The target is a YCII-related protein from the PX clade, or possibly one domain of it: MSEEKHLYAIHCLDDQSCGKADGEPRGGSAKRMGNYPAHKEYQAATANPEDPRFINKVSAGPLVDEVDDYMIGSFFLVAATREEAQKFVDNDPFKKEGVWSTISLERYVSVVGVKPHSGNL

The starting nanobody, numbered sequentially like the target: QVQLVESGGGLVQAEGSLRLSCLVSGDVELILRLGWYRQAPGKQREFVARITSTNRIKYADSVRGRFTISKDNSKKTLYLQMGSLQPEDTAVYYCRLDSFIIYWGQGTQVTVSS

Backbone model:
């Protein structure tokens, strides 16, 4: 079970109490901006196949609002075991520093578009 | 590394026109908004115009109807077409890029003479 690879959708929403209250478009909340260097370093490390923290990110990017594209969260679609996907999100500086207030991790089954890696050959 | 380089500033007579350009160079992972700000001597930097990656445009009230913001994605260039210029438009104009962080250009001087 823990060794099987699947697609996992990881949906993270920012703590809204820190965000858009200032009214100035800055590409996200002050807390997100302050922690971005550490997050960027973590994302680079986990993207490197030679790093022990590597995870196959099929898709990743910020979630934005409809007002002026302010960043309100993060989304990841990863090809991994559930244990790997959970560890990936738990070790992100955005989780550790409370940039994200809500995180969900769910197994995703692709019907249209991206297909999981198949061992059925 | 990301750099913004403005050009097109200069001296122009009142009621004249000027077109500013901002070249975005370097590998930019994400562009959410591109915009123009200006700072007159002794004043705070103020918003002029911005355009989102989905082409939603906003102008400051003081320039609406006179200025037009646009971009050319193939040339990685942001433009500000300034018409009906007045002495009050005299300022250093700055290009701004909103990514995961905010980038600023070095600015270009616009001087409008009466």
């Amino acid at each position: 079970m823990s060794e099987e690879k699947h697609l996992y959708a990881i949906h993270c929403l920012d703590d809204q109490s820190c965000g858009k209250a200032d009214g100035e478009p800055r590409g996200g909340s002050a807390k997100r901006m302050g922690n971005y260097p550490a997050h960027k370093e973590y994302q680079a490390a986990t993207a490197n196949p030679e790093d022990p923290r590597f995870i196959n990110k099929v898709s990743a990017g910020p979630l934005v609002d409809e007002v002026d594209d302010y960043m309100i969260g993060s989304f990841f679609l990863v090809a991994a075991t559930r244990e790997e996907a959970q560890k990936f999100v738990d070790n992100d500086p955005f989780k550790k520093e409370g940039v994200w207030s809500t995180i969900s991790l769910e197994r995703y089954v692709s019907v249209v578009g991206v297909k999981p890696h198949s061992g059925n050959l | 590394q990301v750099q913004l380089v403005e050009s097109g500033g200069g001296l122009v007579q009142a009621e004249g026109s000027l077109r500013l350009s901002c070249l975005v160079s370097g590998d930019v992972e994400l562009i959410l908004r591109l915009g123009w700000y200006r700072q007159a001597p002794g004043k705070q930097r103020e918003f002029v115009a911005r355009i989102t990656s989905t082409n939603r445009i906003k102008y400051a009230d003081s320039v609406r109807g006179r200025f037009t913001i646009s971009k050319d994605n193939s040339k990685k260039t942001l433009y500000l077409q300034m018409g009906s210029l007045q002495p009050e438009d005299t300022a250093v104009y700055y290009c701004r890029l909103d990514s995961f962080i905010i980038y600023w250009g070095q600015g270009t001087q616009v001087t409008v003479s009466s």

All structures here are computed, and the effects on binding are predicted from those modelled interfaces rather than measured.

The first variant, L30F+D98T, edits CDR1 and CDR3 and leaves predicted binding about level. Phe30 rests against the target's Pro62, which leucine only grazed, while Thr98 trades a faint contact with target Pro25 for one with Glu24. The pose shifts and the binder's Arg33 gains a salt bridge to Glu24, but with no net benefit, the starting sequence remains the current lead.

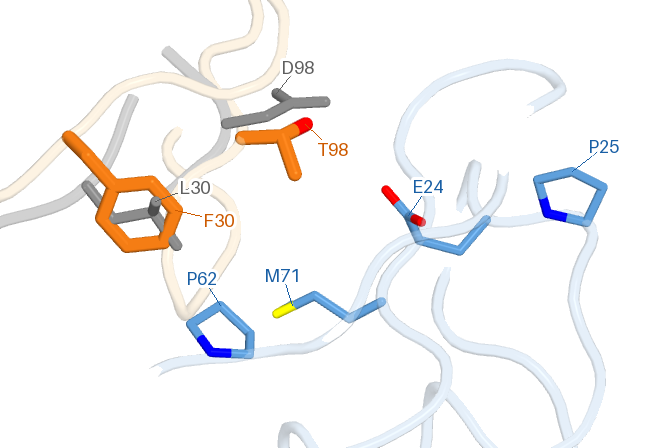
L30F+D98T near target Glu24, Pro25, Pro62 and Met71, with old side chains gray, new ones orange and target residues blue. Each close-up shows one of several predicted models, with close polar atoms joined by dashes; the description keeps to bonds found in a majority of the models.

R56Y, in CDR2, gives a predicted loss. Arg56 hydrogen-bonds to the backbone of the target's Glu66 and Val67, whereas tyrosine only brushes Val67. A rigid ring probably cannot reach along this loop as the long, flexible arginine does.

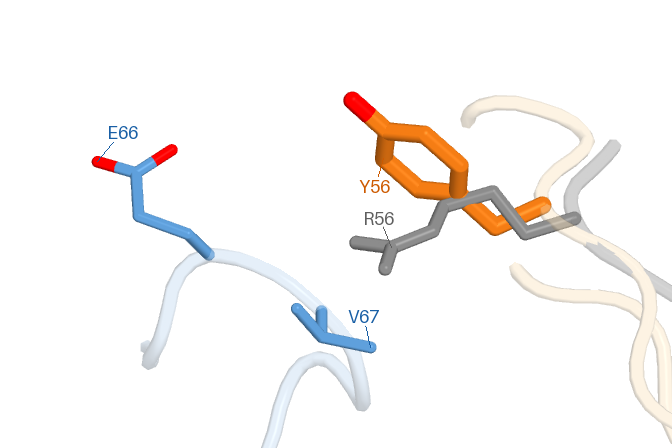
R56Y beside target Glu66 and Val67.

With I102D in CDR3, the prediction hardly moves. Isoleucine lies against target Arg26, while aspartate only skims Arg26, Gly27 and Met33, forming no salt bridge. The isoleucine's packing seems dispensable, but the edit is not kept.

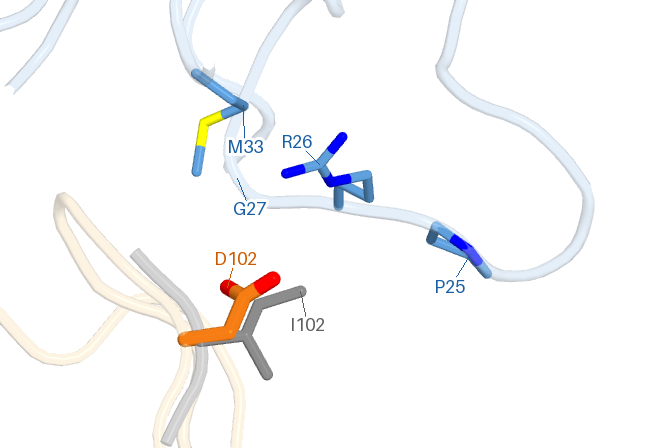
I102D with target Arg26, Gly27 and Met33.

The CDR1 edit R33Y brings a large predicted loss. Arg33 donates hydrogen bonds to the backbone of target Asp68 and Asp69 and leans on Tyr70. With tyrosine there, the binder has no reliable modelled placement, suggesting that the arginine anchors it to this acidic loop.

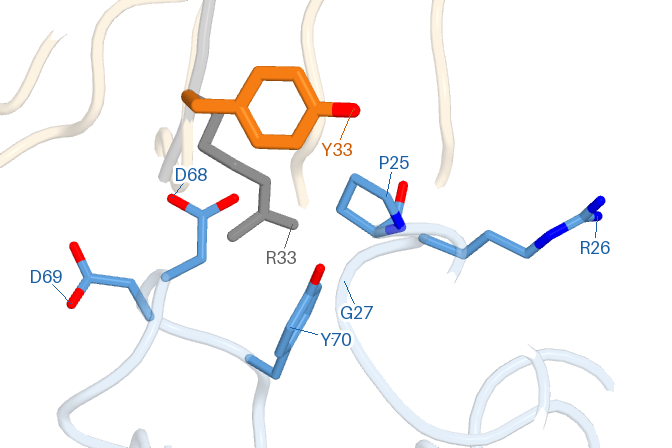
R33Y laid onto the current lead's pose, near target Asp68, Asp69 and Tyr70.

S99V, in CDR3, produces a large predicted loss. Ser99 makes only a glancing contact with target Met71, yet the valine variant cannot be placed with confidence. The contacts do not explain this; a branched side chain may disturb the shape of CDR3.

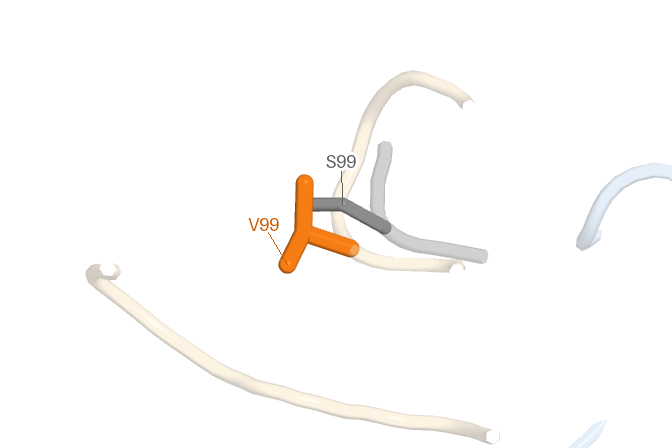
S99V, with no target residue close enough to draw.

T52K+I102R puts positive charges in CDR2 and CDR3, and predicted binding is essentially unchanged. Lys52 turns threonine's faint contacts with target Asp68 and Asp69 into salt bridges, and Arg102 leaves target Arg26 to pair with Asp22 and Glu24. However, the binder's Arg56 loses its hydrogen bonds to the target backbone, which may cancel any benefit. Neither edit is carried forward.

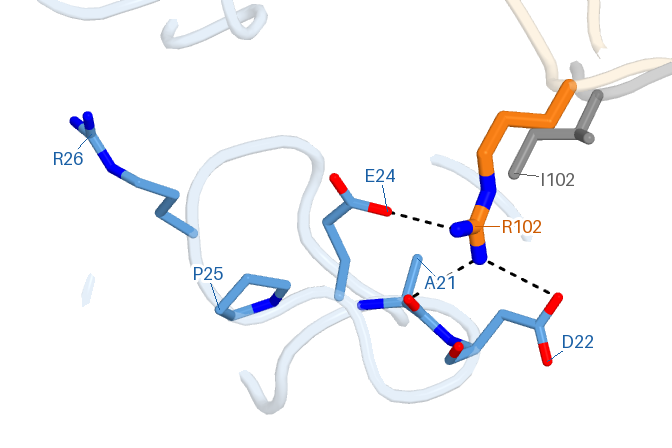
I102R near target Asp22, Glu24 and Arg26.

R33S+R96A, spanning CDR1 and CDR3, comes out as a large predicted loss. Along with Arg33, it removes Arg96, which forms a salt bridge with target Glu24 and a hydrogen bond to the Pro25 backbone. No dependable pose emerges, and this variant alone cannot divide the blame.

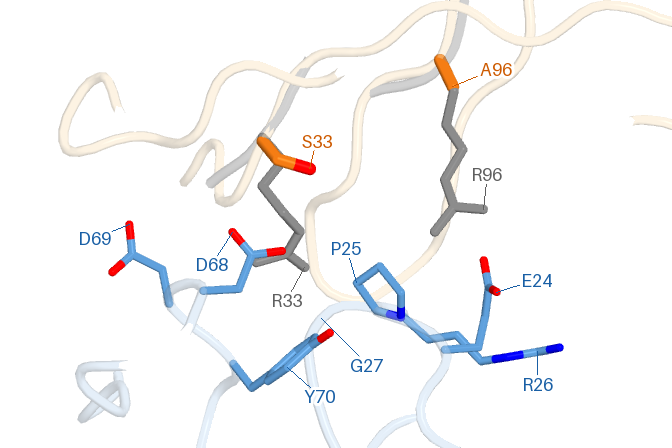
R33S+R96A laid onto the current lead's pose, with target Glu24, Pro25 and Asp68 to Tyr70.

R33S by itself yields a predicted loss. Serine is presumably too short to replace arginine's bonds to the target's acidic loop, and the pose is again uncertain. The setback is smaller than with the paired edits, which suggests that the binder's Arg96 makes its own contribution.

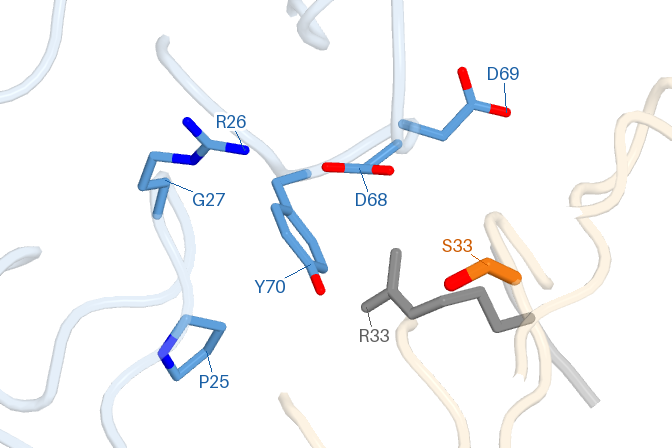
R33S near target Asp68, Asp69 and Tyr70.

I101M, in CDR3, delivers a predicted gain and becomes the current lead. Both side chains sit against Tyr36 in a target helix, and the binder's Ile102 loses its packing with target Arg26, so the contacts offer no clear reason. Unbranched, flexible methionine may simply fit the aromatic ring better.

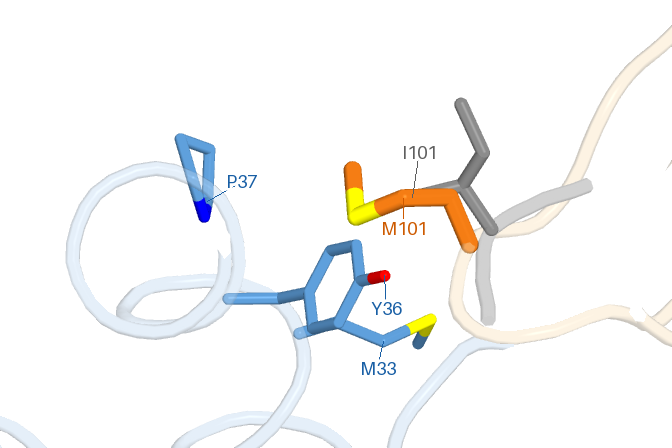
I101M beside target Met33, Tyr36 and Pro37.

On this background, R33P causes a large predicted loss. Proline cannot donate the hydrogen bonds that arginine makes to target Asp68 and Asp69, and it may also distort the binder's backbone. The variant has no trustworthy pose.

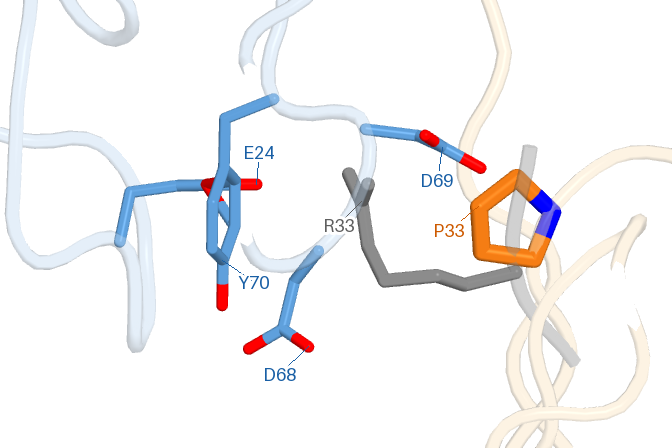
R33P laid onto the current lead's pose, near target Glu24, Asp68, Asp69 and Tyr70.

The CDR2 edit T52V earns a predicted gain. In the current lead, Thr52 rests on target Asp68; valine, with a methyl in place of the hydroxyl, contacts Asp69 too. Nearby, the binder's Arg56 switches its salt bridge from Asp69 to Asp68 and its Lys58 settles against Asp68, while its Arg96 gains a hydrogen bond to the target's Gly23 backbone. A snugger fit may be helping these charged residues into position. Val52 joins Met101 in the current lead.

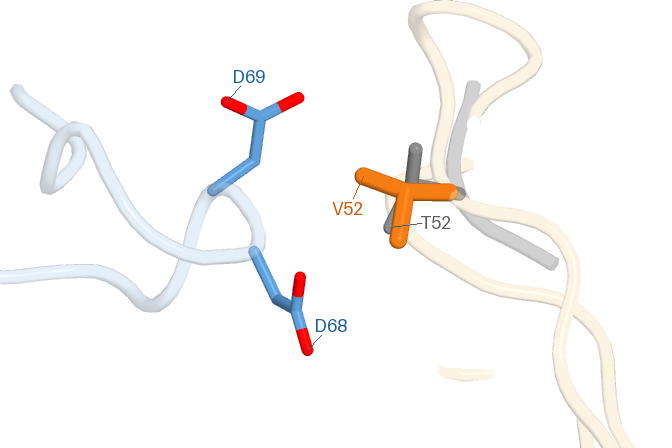
T52V with target Asp68 and Asp69.

S99V is tried on the updated sequence, and the result is a large predicted loss. As before, a serine that scarcely reaches target Met71 is replaced and the pose becomes unreliable. The repeat supports a role in the loop's own structure.

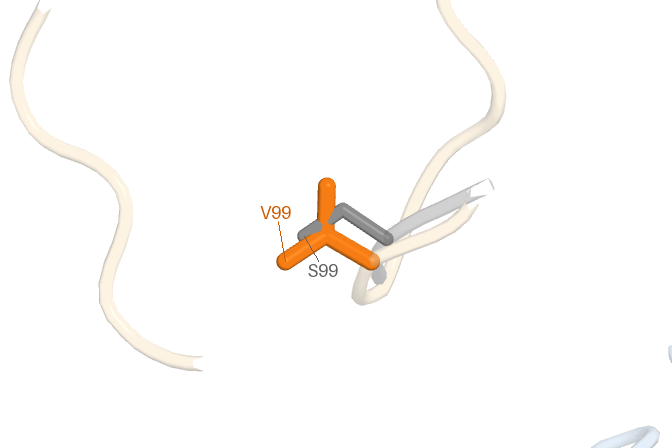
S99V, with no target residue within drawing range.

L32R, in CDR1, leads to a predicted loss. Leucine nestles against target Met71; arginine keeps that contact and adds a salt bridge to Glu24, plus packing and a backbone hydrogen bond at Asp69. But the binder's Arg33 loses its own bond to Asp69, and its Val52 and Lys58 lose packing on the same loop. The newcomer appears to compete with well-placed neighbours.

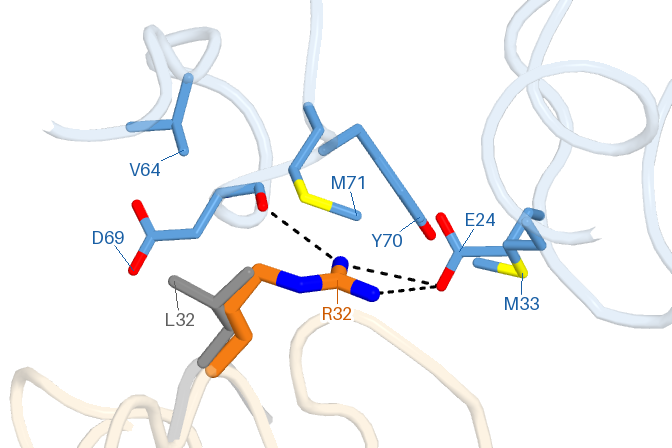
L32R among target Glu24, Asp69 and Met71.

For R33H, the outcome is a large predicted loss. Histidine retains the hydrogen bond to the target's Asp68 backbone and still lies against Tyr70, but the bond to Asp69 goes. The binder also loses Arg56's salt bridge to Asp68 and Arg96's hydrogen bond to Gly23. Like tyrosine, serine and proline, histidine lacks arginine's combination of reach and steady positive charge, which probably matters here.

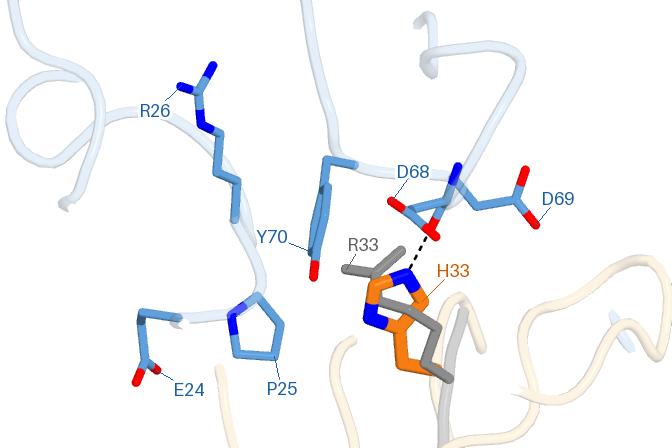
R33H beside target Asp68, Asp69 and Tyr70.

T54S+K58R, a pair of conservative CDR2 edits, registers a predicted gain, and both enter the current lead. Ser54 grazes target Asp69 as threonine did, and Arg58 keeps lysine's packing and salt bridge with Asp68. Arginine's broad charged group may suit that carboxylate better, but the contacts are unchanged and neither edit can be credited alone.

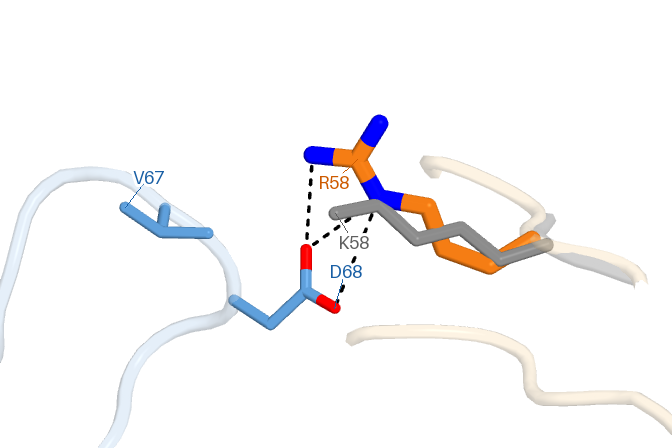
K58R next to target Val67 and Asp68.

R58Y+D98G, in CDR2 and CDR3, results in a large predicted loss. Tyr58 gives up target Asp68 to lie against Val67 and bond to its backbone, and the binder's Arg56 also loses its Asp68 salt bridge. Gly98 removes a negative charge close to target Glu24 but makes no lasting contact. The lost charge pairs, a floppier CDR3, or both could be responsible.

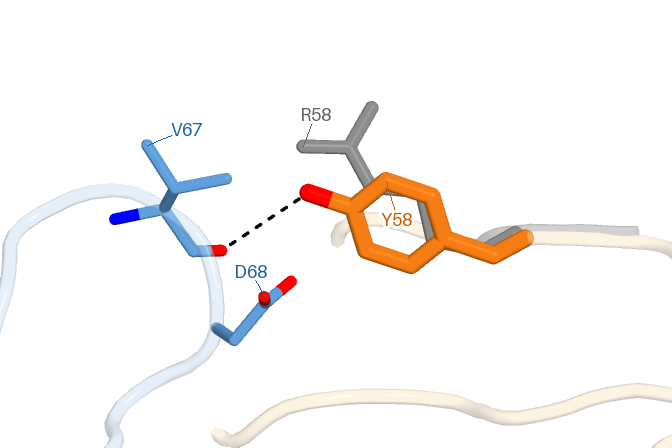
R58Y next to target Val67 and Asp68.

I31F, in CDR1, shows a predicted loss. Isoleucine tucks against the target's terminal Leu121, whereas phenylalanine finds no stable partner, and the binder's Arg96 loses its bond to target Gly23. The ring is probably the wrong size or shape for this spot.

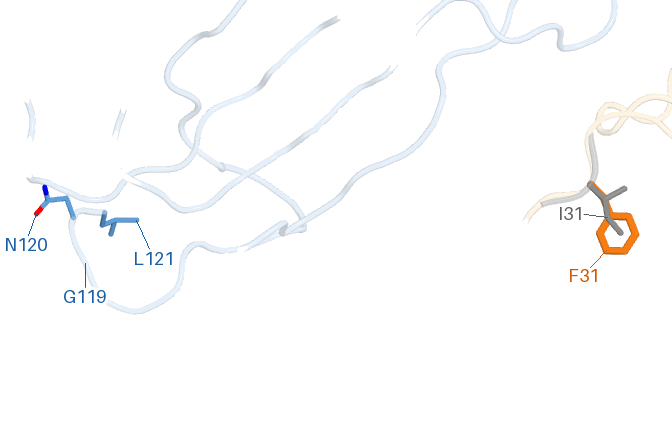
I31F near target Gly119, Asn120 and Leu121.

The best design overall carries T52V+T54S+K58R+I101M, with a confidently modelled interface and a large predicted gain over the start: QVQLVESGGGLVQAEGSLRLSCLVSGDVELILRLGWYRQAPGKQREFVARIVSSNRIRYADSVRGRFTISKDNSKKTLYLQMGSLQPEDTAVYYCRLDSFMIYWGQGTQVTVSS

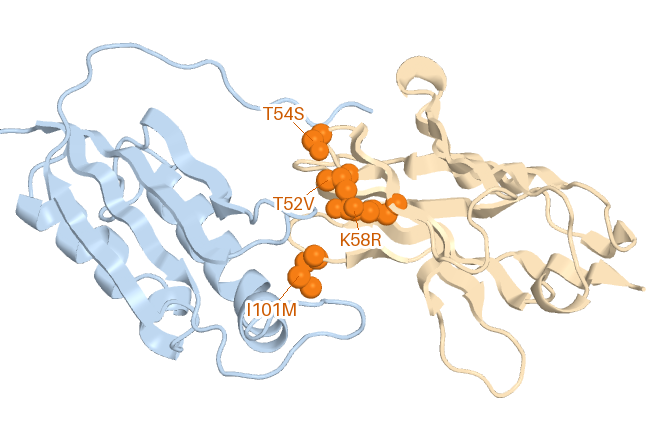
The final complex, with the target pale blue, the binder pale orange and the side chains changed by T52V+T54S+K58R+I101M as orange spheres.

Against this target, the predictions favor precisely placed positive charge around the acidic loops. The binder's Arg33 holds the backbone of target Asp68 and Asp69, and every replacement tried fares worse. The binder's Arg50, Arg56 and Arg58 form salt bridges with Asp68, with a compact valine at position 52 fitting alongside, while its Arg96 pairs with target Glu24.

Beside that network, the predictions favor nonpolar side chains of suitable shape: binder Met101 against the target's helical Met33 and Tyr36, Phe100 against target Tyr36 and Pro62, Leu32 against target Met71, and Ile31 against target Leu121. Binder position 102 appears tolerant of either charge.

They argue against the aromatic replacements tried at binder positions 31, 33 and 56, valine in place of Ser99, and the R58Y+D98G combination. Nor do they reward extra positive charge that displaces existing hydrogen bonds to the target's backbone, even when it adds a salt bridge.